# Substitutions in a minibinder against an HTH GntR-type domain-containing protein

The starting design is an 87-residue minibinder that rests on its target, an HTH GntR-type domain-containing protein, mainly through its third and fourth helices. All structures and binding outcomes are computed from modelled interfaces rather than measured.

Target sequence: MSGSSRNGSVTRSTLRQQIADALRDEVLAGRLQPGQEFTVKEIAEQYGVSATPVREALVDLSAQGLLDADQHRGFHVHEYSVEDYRGIVEARSLVTDGMFHSLEDGHQRFRRADEPRTVAALAGVRRRGEEAQRASLAGDLTVLIGYDLRYWNELGTLFGNPYLADFLHRLRVQSWVCAVQHLRRLTDLRGALWSGHTDLVDALAQRDTKTARSIVAQYNAHSLELVERLARG

Starting design: MLSARYASLVQRARDKFKDEPEIREALEAILEEIERSPKGEANRFQLRYFLENAGVDPDTIEDVFAEIDRVVGSSNLSLEDIAKVLD

A model of the two together, with the target as the first chain:
């Protein structure tokens, strides 16, 4: 391995973070199901790693609301209700409304769209959005979730407040964990999933905050309507 | 001792990724791990770990796993699963 192949935009994640990311992906893919129990030892054996970084990763995921710690070295995947989903989407809406309000009042964090780093970052976000949109239109839920989460997280960091970006990311992961339980009941998801990713990026790149705000509102409304409808029946 | 199916898949990985030696290195590593396993499987985490250690950038790693997700539904990868990814 050459350390010289790394630059400031590409860094190797820690073993602890690698384990946490892999487990989160298993939860989102439904390979670890809501309420499913497992131990540090089982994961360490499966991954071929020692117990310490596994335990640390499980504690991290528990702090993020994805797992609950059981007695005696066990964990289980947290079970979100439709009521939880409604609360999560509401929280997401309130935070993003505040972020757009802040932009409209002349806070200048996102308004440097012509800066070279911002241009490169928007191109990267748009690439994530294109893949998410393609997966959404194809009904490919597992692929969609991965690109969707990266898309929103990268987009959120361009607003320049890491506390808000981190908070929204946690809420979005939690909402996906809840939503996938319902969405997997459908045999064909084509036409059912939100696919406004590139439109949103383009609106933000053009500094059209009115359109961007409308697109985010539509996203949130669509998300809630879909899950509530599927939960009824 | 390594099986003929393993050797065939190693050659397929070398052919498909001849211009991407880091991905090839990681695929050879996961194929070896699968071959050594009593169950004939290795976890997706192990492939991600090999890709990161080989120096594959995070965007490319996510693209690799998006492709795996399109054709493989399981947490553990068999030689058959890698064959599907190489197709």
């Amino acid at each position: 391995m050459s350390g010289s192949s790394r630059n400031g935009s590409v860094t190797r994640s820690t073993l602890r973070q690698q384990i946490a990311d892999a487990l989160r992906d298993e939860v989102l893919a439904g390979r670890l199901q809501p309420g499913q129990e497992f131990t540090v030892k089982e994961i360490a054996e499966q991954y071929g790693v020692s117990a310490t970084p596994v335990r640390e990763a499980l504690v991290d995921l528990s702090a993020q609301g994805l797992l609950d710690a059981d007695q005696h070295r066990g964990f289980h995947v947290h079970e979100y209700s439709v009521e939880d989903y409604r609360g999560i989407v509401e929280a997401r809406s309130l935070v993003t409304d505040g972020m757009f309000h802040s932009l409209e009042d002349g806070h200048q964090r996102f308004r440097r769209a012509d800066e070279p780093r911002t241009v490169a970052a928007l191109a990267g976000v748009r690439r994530r959005g294109e893949e998410a949109q393609r997966a959404s239109l194809a009904g490919d839920l597992t692929v969609l979730i991965g690109y969707d989460l990266r898309y929103w997280n990268e987009l959120g960091t361009l607003f320049g407040n890491p506390y808000l970006a981190d908070f929204l990311h946690r809420l979005r992961v939690q909402s996906w964990v809840c939503a996938v339980q319902h969405l997997r009941r459908l045999t064909d998801l084509r036409g059912a999933l939100w696919s406004g990713h590139t439109d949103l990026v383009d609106a933000l790149a053009q500094r059209d905050t009115k359109t961007a705000r409308s697109i985010v509102a539509q996203y949130n409304a669509h998300s809630l309507e879909l899950v509530e409808r599927l939960a009824r029946g | 001792m390594l099986s003929a199916r393993y050797a065939s898949l190693v050659q397929r990985a070398r052919d498909k990724f001849k211009d991407e030696p880091e991905i090839r290195e990681a695929l050879e590593a996961i194929l070896e791990e699968i071959e050594r396993s009593p169950k004939g499987e290795a976890n997706r985490f192990q492939l991600r770990y090999f890709l990161e250690n080989a120096g594959v950038d995070p965007d490319t790693i996510e693209d690799v796993f998006a492709e795996i997700d399109r054709v493989v539904g399981s947490s553990n990868l068999s030689l058959e699963d890698i064959a599907k990814v190489l197709d």

Binder helix 3 lies against target residues from Leu15 to Arg31, along with Tyr47 and Val49. Binder helix 4 meets a second patch that includes target Arg128, Thr142, Val143, Tyr147 and Arg150. Each variant is made from the working design, the best so far, and is compared with it.

## F45Q

Binder Phe45, in helix 3, packs against target Leu15, Gln18, Ile19, Ala22, Tyr47 and Val49. Here F45Q sharply lowers predicted binding. No reliable pose emerges, probably because a polar amide suits this largely nonpolar pocket poorly.

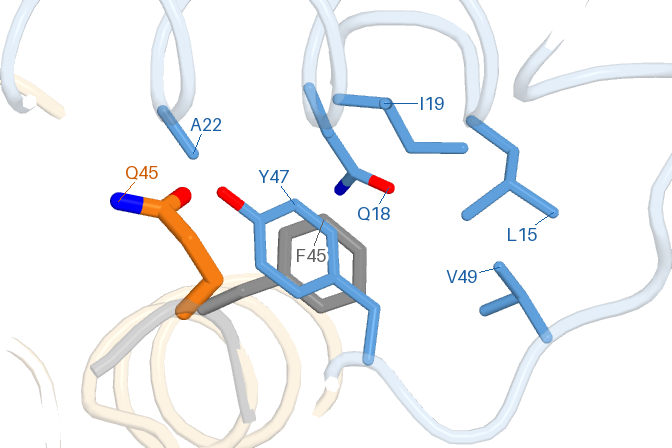
F45Q overlaid on the earlier pose near target Leu15, Ile19 and Tyr47, with the old side chain gray, the new one orange and target residues blue. The close-ups each come from a single predicted structure, whose polar contacts are dashed; the text follows the consensus of the predictions, so the two can differ.

## S74G

Binder Ser74, in a loop, only grazes target Arg31. For the S74G variant, the computed result is approximate parity with the working design, which is retained. Gly74 grazes Arg31 too, suggesting that the serine hydroxyl contributes little.

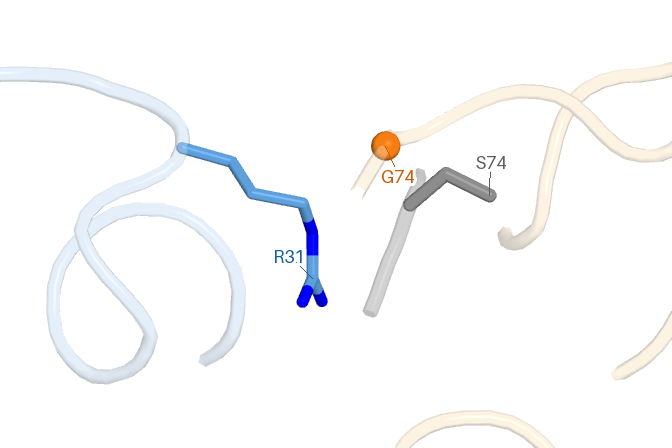
S74G beside target Arg31.

## G73R

The neighbouring binder residue, Gly73, also makes marginal contact with target Arg31. Predicted binding after G73R is far worse than that of the working design. The complex cannot be placed with confidence; the loop may need glycine's backbone freedom or lack room for arginine.

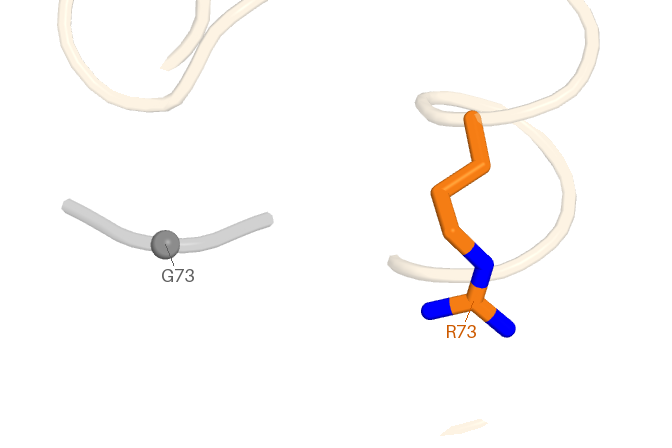
G73R overlaid on the earlier pose, with no target residue close enough to draw.

## F45V

This substitution puts a small, branched hydrocarbon in place of the binder ring that packs among target Leu15, Ile19 and Tyr47. Here F45V greatly reduces predicted binding. The pose is uncertain, and the likely lesson is that nonpolar character is insufficient without the size to fill the pocket.

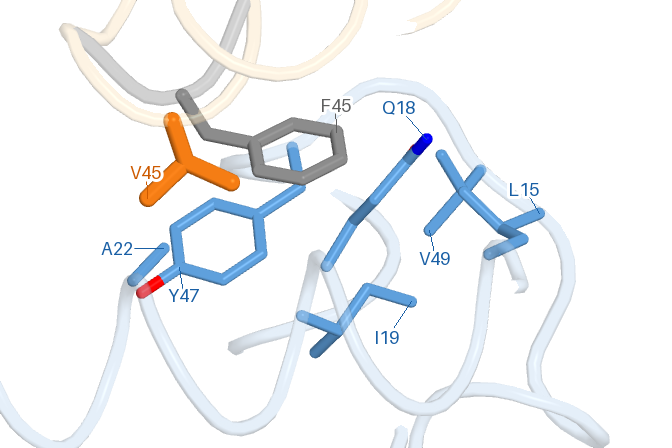
F45V among target Leu15, Ile19, Ala22 and Tyr47.

## F45H

Histidine offers another aromatic ring for the target pocket that binder Phe45 occupies. For the F45H variant, the modelled result is a large loss relative to the working design. No dependable pose is found, perhaps because imidazole is smaller and more polar than a phenyl ring.

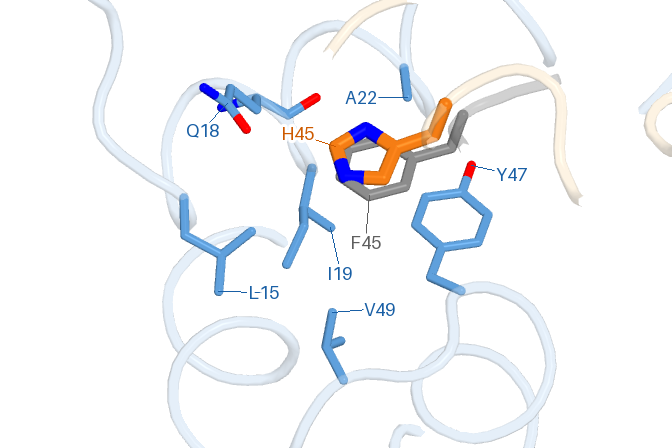
F45H among target Leu15, Ile19, Tyr47 and Val49.

## D59E

Binder Asp59, in helix 4, forms salt bridges with target Arg128 and Arg150 and lies near the like charge of target Glu154. Predicted binding after D59E is worse than that of the working design. Glu59 pairs instead with target Arg127 and merely packs on Arg128, while binder Phe45 loses target Val49. The longer side chain seems to carry its charge away from the original partners.

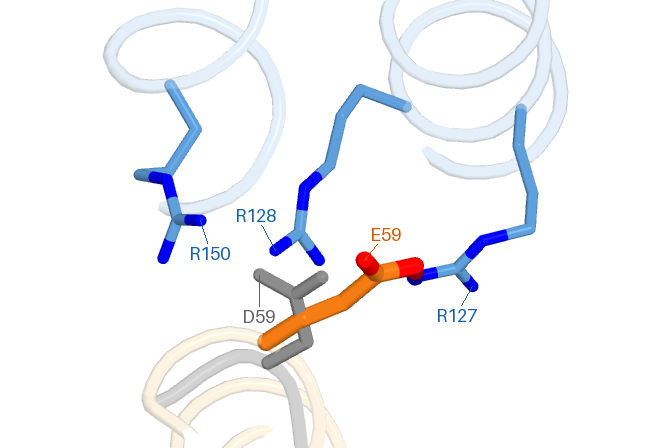
D59E with target Arg127, Arg128 and Arg150.

## R48Q

Binder Arg48, in helix 3, forms a salt bridge with target Asp25. Here R48Q lowers predicted binding steeply. No trustworthy pose remains, plausibly because the shorter, neutral glutamine cannot sustain that pairing.

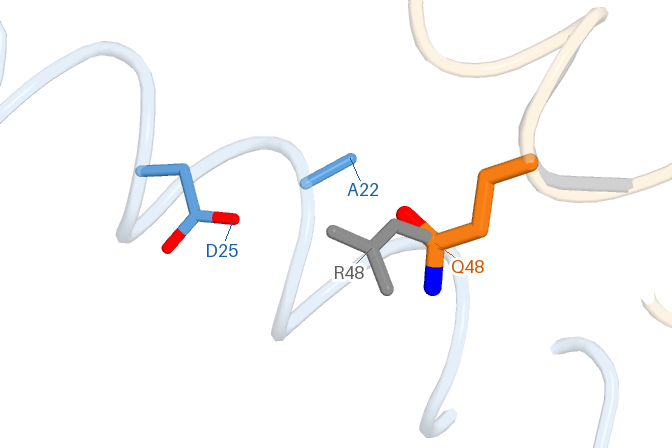
R48Q overlaid on the earlier pose near target Ala22 and Asp25.

## V56D

Binder Val56 sits in the loop between helices 3 and 4 and has no consistent target contact. For the V56D variant, the computed result is a large loss, with no settled pose. Interface contacts do not explain this; the new charge may disturb the binder's own packing.

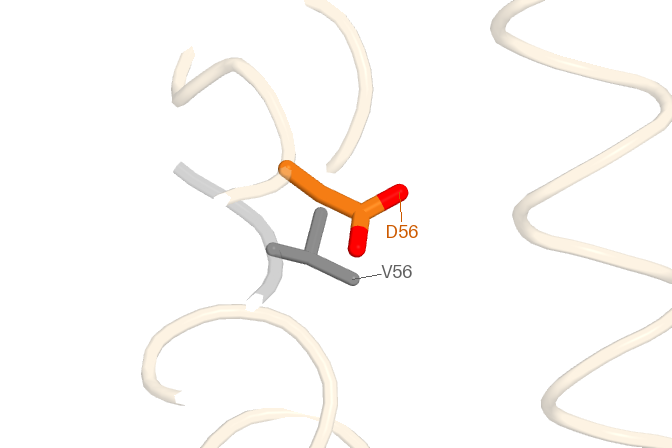
V56D, with no target residue close enough to draw.

## F45D

This substitution replaces binder Phe45, which packs on target Leu15, Ile19 and their neighbours, with a short acid. Predicted binding after F45D is far below that of the working design. The pose is again unresolved, consistent with the cost of leaving the pocket underfilled and burying a charge in it.

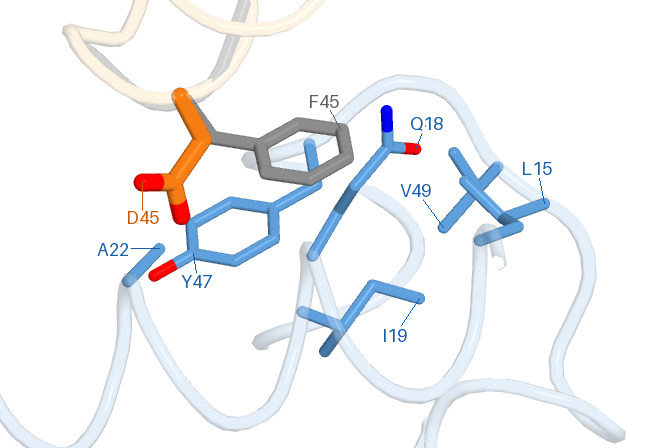
F45D overlaid on the earlier pose near target Leu15, Ile19 and Tyr47.

## D59Q

A neutral amide replaces binder Asp59, the partner of target Arg128 and Arg150. Here D59Q cuts predicted binding severely. No reliable pose is obtained, so the interface as it stands may depend on those salt bridges.

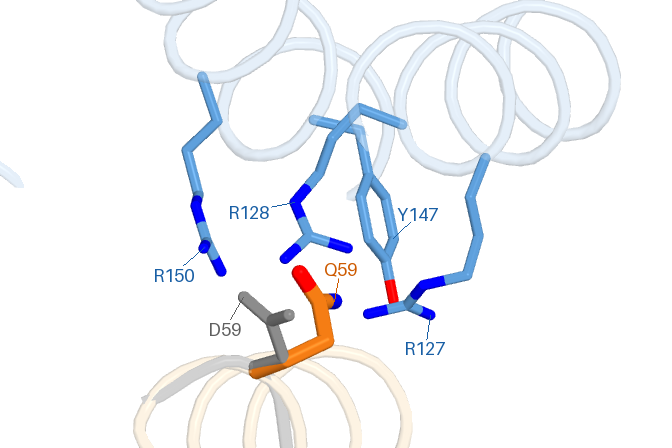
D59Q overlaid on the earlier pose near target Arg127, Arg128, Tyr147 and Arg150.

## N43Q

Binder Asn43, in the loop before helix 3, packs on target Tyr47. For the N43Q variant, the modelled result is a large loss, and the pose is uncertain. Since the amide is preserved, length may be the issue: asparagine often caps the start of a helix, which glutamine does poorly.

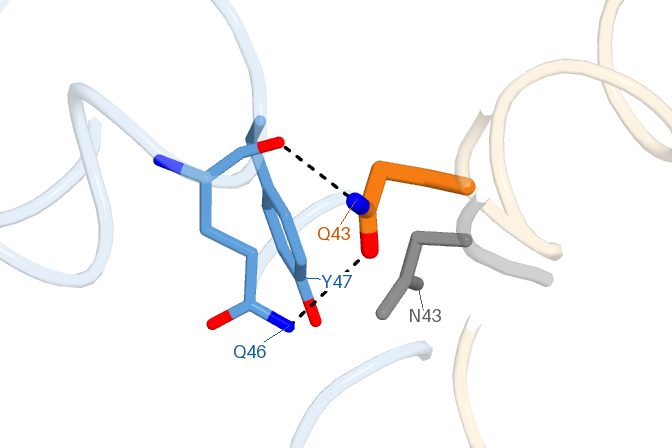
N43Q beside target Gln46 and Tyr47.

## S74K

Lysine replaces binder Ser74, which lightly brushes target Arg31. Predicted binding after S74K is better than that of the working design, and the substitution is carried forward. Lys74 still only brushes Arg31, a residue of like charge, so the contacts leave the gain unexplained.

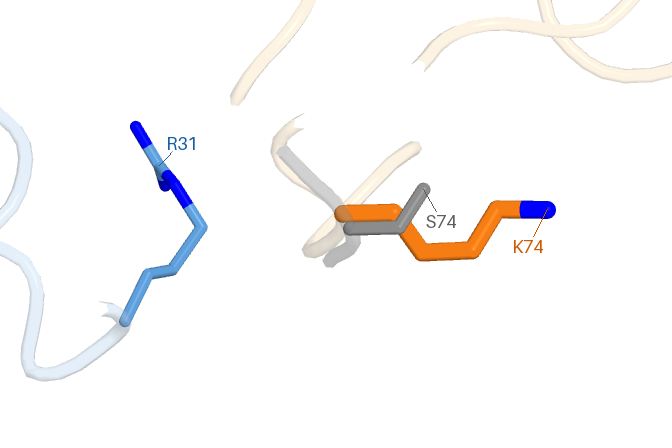
S74K beside target Arg31.

## E62Y

Binder Glu62, in helix 4, packs on target Arg150 without forming a salt bridge. Here E62Y raises predicted binding and joins S74K in the working design. Tyr62 packs on target Gly146, Tyr147 and Arg150 and hydrogen-bonds to the backbone at Gly146 and Tyr147, although binder Glu52 stops packing on target Gln18. The ring probably covers this surface more fully than glutamate does.

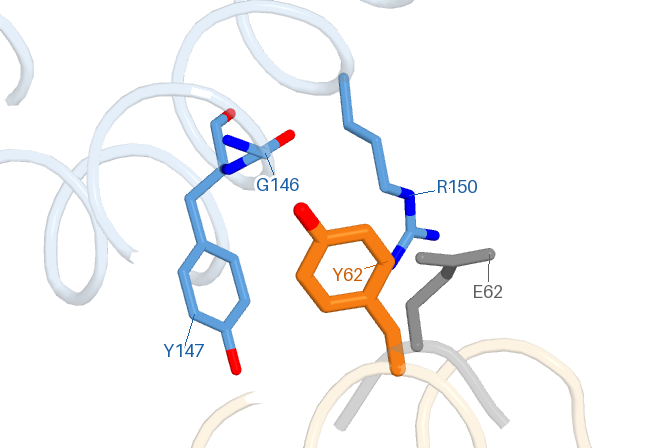
E62Y with target Gly146, Tyr147 and Arg150.

## E52N

Binder Glu52, in helix 3, hydrogen-bonds to target Gln18. For the E52N variant, the computed result is a gain, and it becomes the working design. Asn52 gives up the hydrogen bond and packs on target Arg12 and Gln18. Binder Arg48 gains packing on target Ala22, while binder Gln46 and Tyr49 lose packing on target Tyr47 and Gln18, respectively. The shorter, neutral side chain may let the helix settle more favourably.

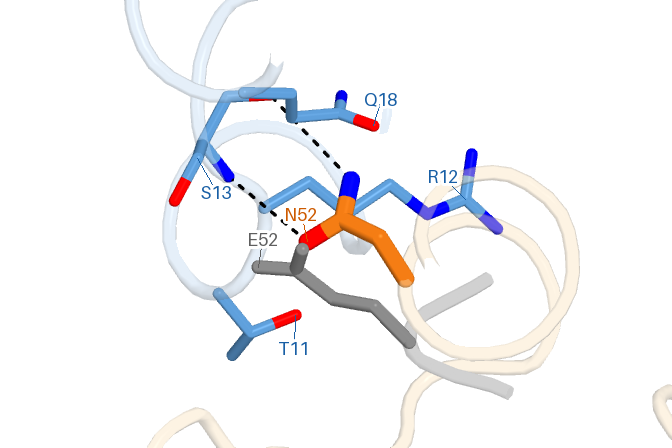
E52N with target Thr11, Arg12, Ser13 and Gln18.

## N53D

Binder Asn53, in helix 3, has only slight contact with target Arg12. Predicted binding after N53D is roughly on par with that of the working design, so Asn53 stays. Asp53 makes a backbone hydrogen bond to Arg12 but no salt bridge, which may be why the charge brings no clear benefit.

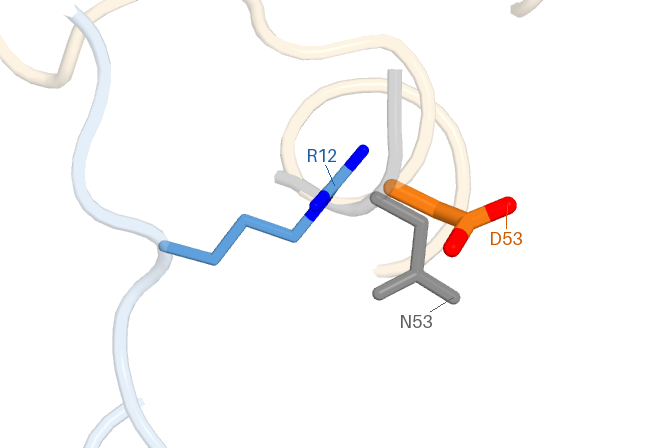
N53D beside target Arg12.

## D59Q with S74K, E62Y and E52N

In the current working design, binder Asp59 still bridges target Arg128 and Arg150 and lies close to target Glu154. Here D59Q keeps predicted binding about steady and is not adopted. Gln59 hydrogen-bonds to Arg150 and Glu154, apparently trading salt bridges for neutral bonds and less repulsion. The contrast with the starting design suggests that the accumulated substitutions make this charge dispensable, though none can be singled out.

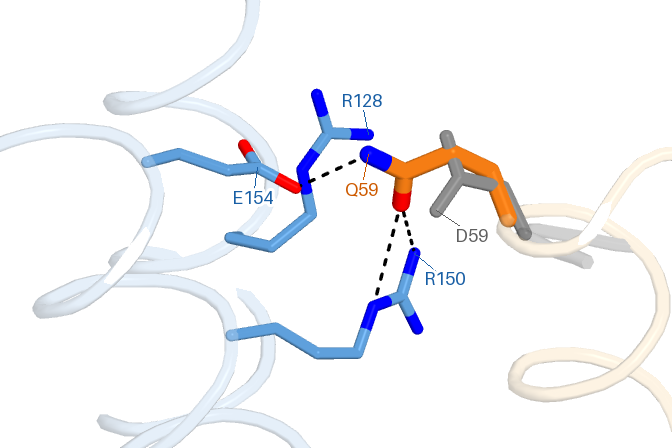
D59Q with target Arg128, Arg150 and Glu154.

## Q46N

Binder Gln46, in helix 3, now makes only glancing contact with target Tyr47. For the Q46N variant, the modelled result is near parity, and the working design is unchanged. Asn46 hydrogen-bonds to the Tyr47 backbone and binder Tyr49 regains target Gln18, but binder Arg48 loses target Ala22. These changes may offset one another.

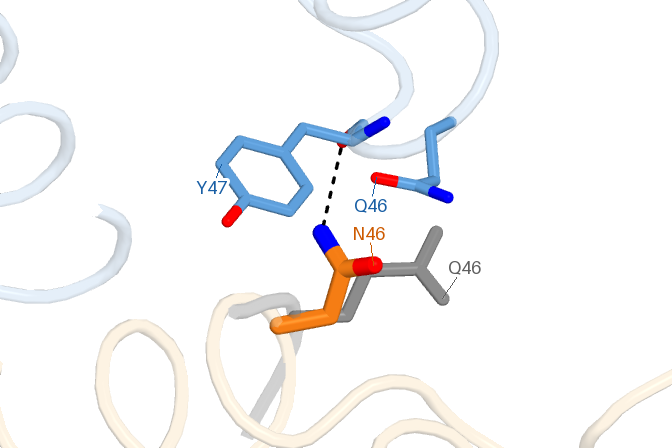
Q46N beside target Gln46 and Tyr47.

## R48K

Binder Arg48 now packs on target Gln18 and Ala22 as well as pairing with target Asp25. Predicted binding after R48K is worse than that of the working design. Lys48 keeps the salt bridge but loses the packing, while binder Gln46 regains target Tyr47. Together with R48Q, this suggests that both arginine's charge and its broad guanidinium group matter.

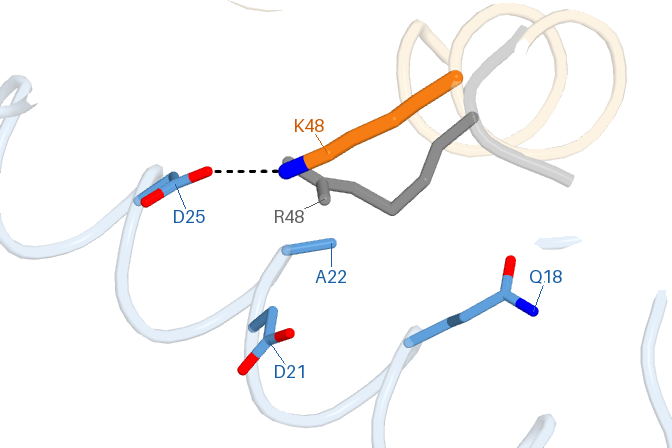
R48K with target Gln18, Asp21, Ala22 and Asp25.

## The final design

The best design overall carries S74K, E62Y and E52N. Its predicted binding is far better than that of the starting design, and its interface is modelled with confidence. In this model, binder Tyr62 retains only its packing on target Arg150, so its backbone hydrogen bonds are less certain.

Final design: MLSARYASLVQRARDKFKDEPEIREALEAILEEIERSPKGEANRFQLRYFLNNAGVDPDTIYDVFAEIDRVVGKSNLSLEDIAKVLD

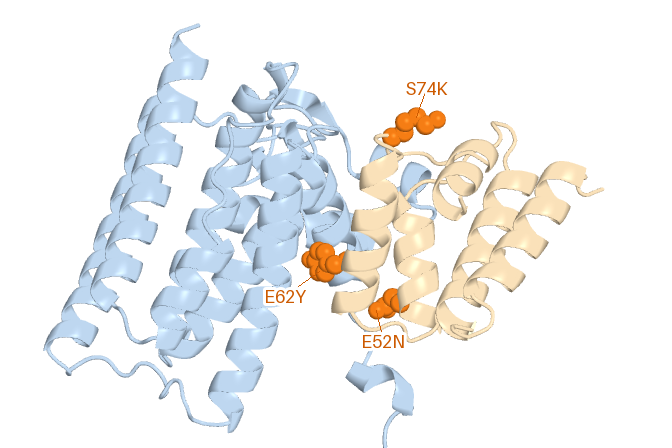
The final complex, with the target pale blue, the binder pale orange and the side chains that differ from the start shown as orange spheres.

## What the target asks of a binder

Around helix 3, the predictions favour a large, nonpolar ring at binder position 45, where phenylalanine fills the pocket lined by target Leu15, Ile19, Ala22, Tyr47 and Val49. They also favour arginine at binder position 48, facing target Asp25, and asparagine at positions 43 and 52.

Along helix 4, they favour tyrosine at binder position 62, against target Arg150, and aspartate at position 59, between target Arg128 and Arg150. Glutamine is tolerated at 59 only in the improved design. Binder Asp63, Ala66, Asp69 and Arg70 also contact this patch but are untested. Lysine is preferred at binder position 74 for reasons the contacts do not reveal.

The predictions argue against smaller or polar residues at binder position 45, glutamine or lysine at 48, glutamine at 43 and glutamate at 59. They also disfavour V56D and G73R, although the original residues there scarcely meet the target.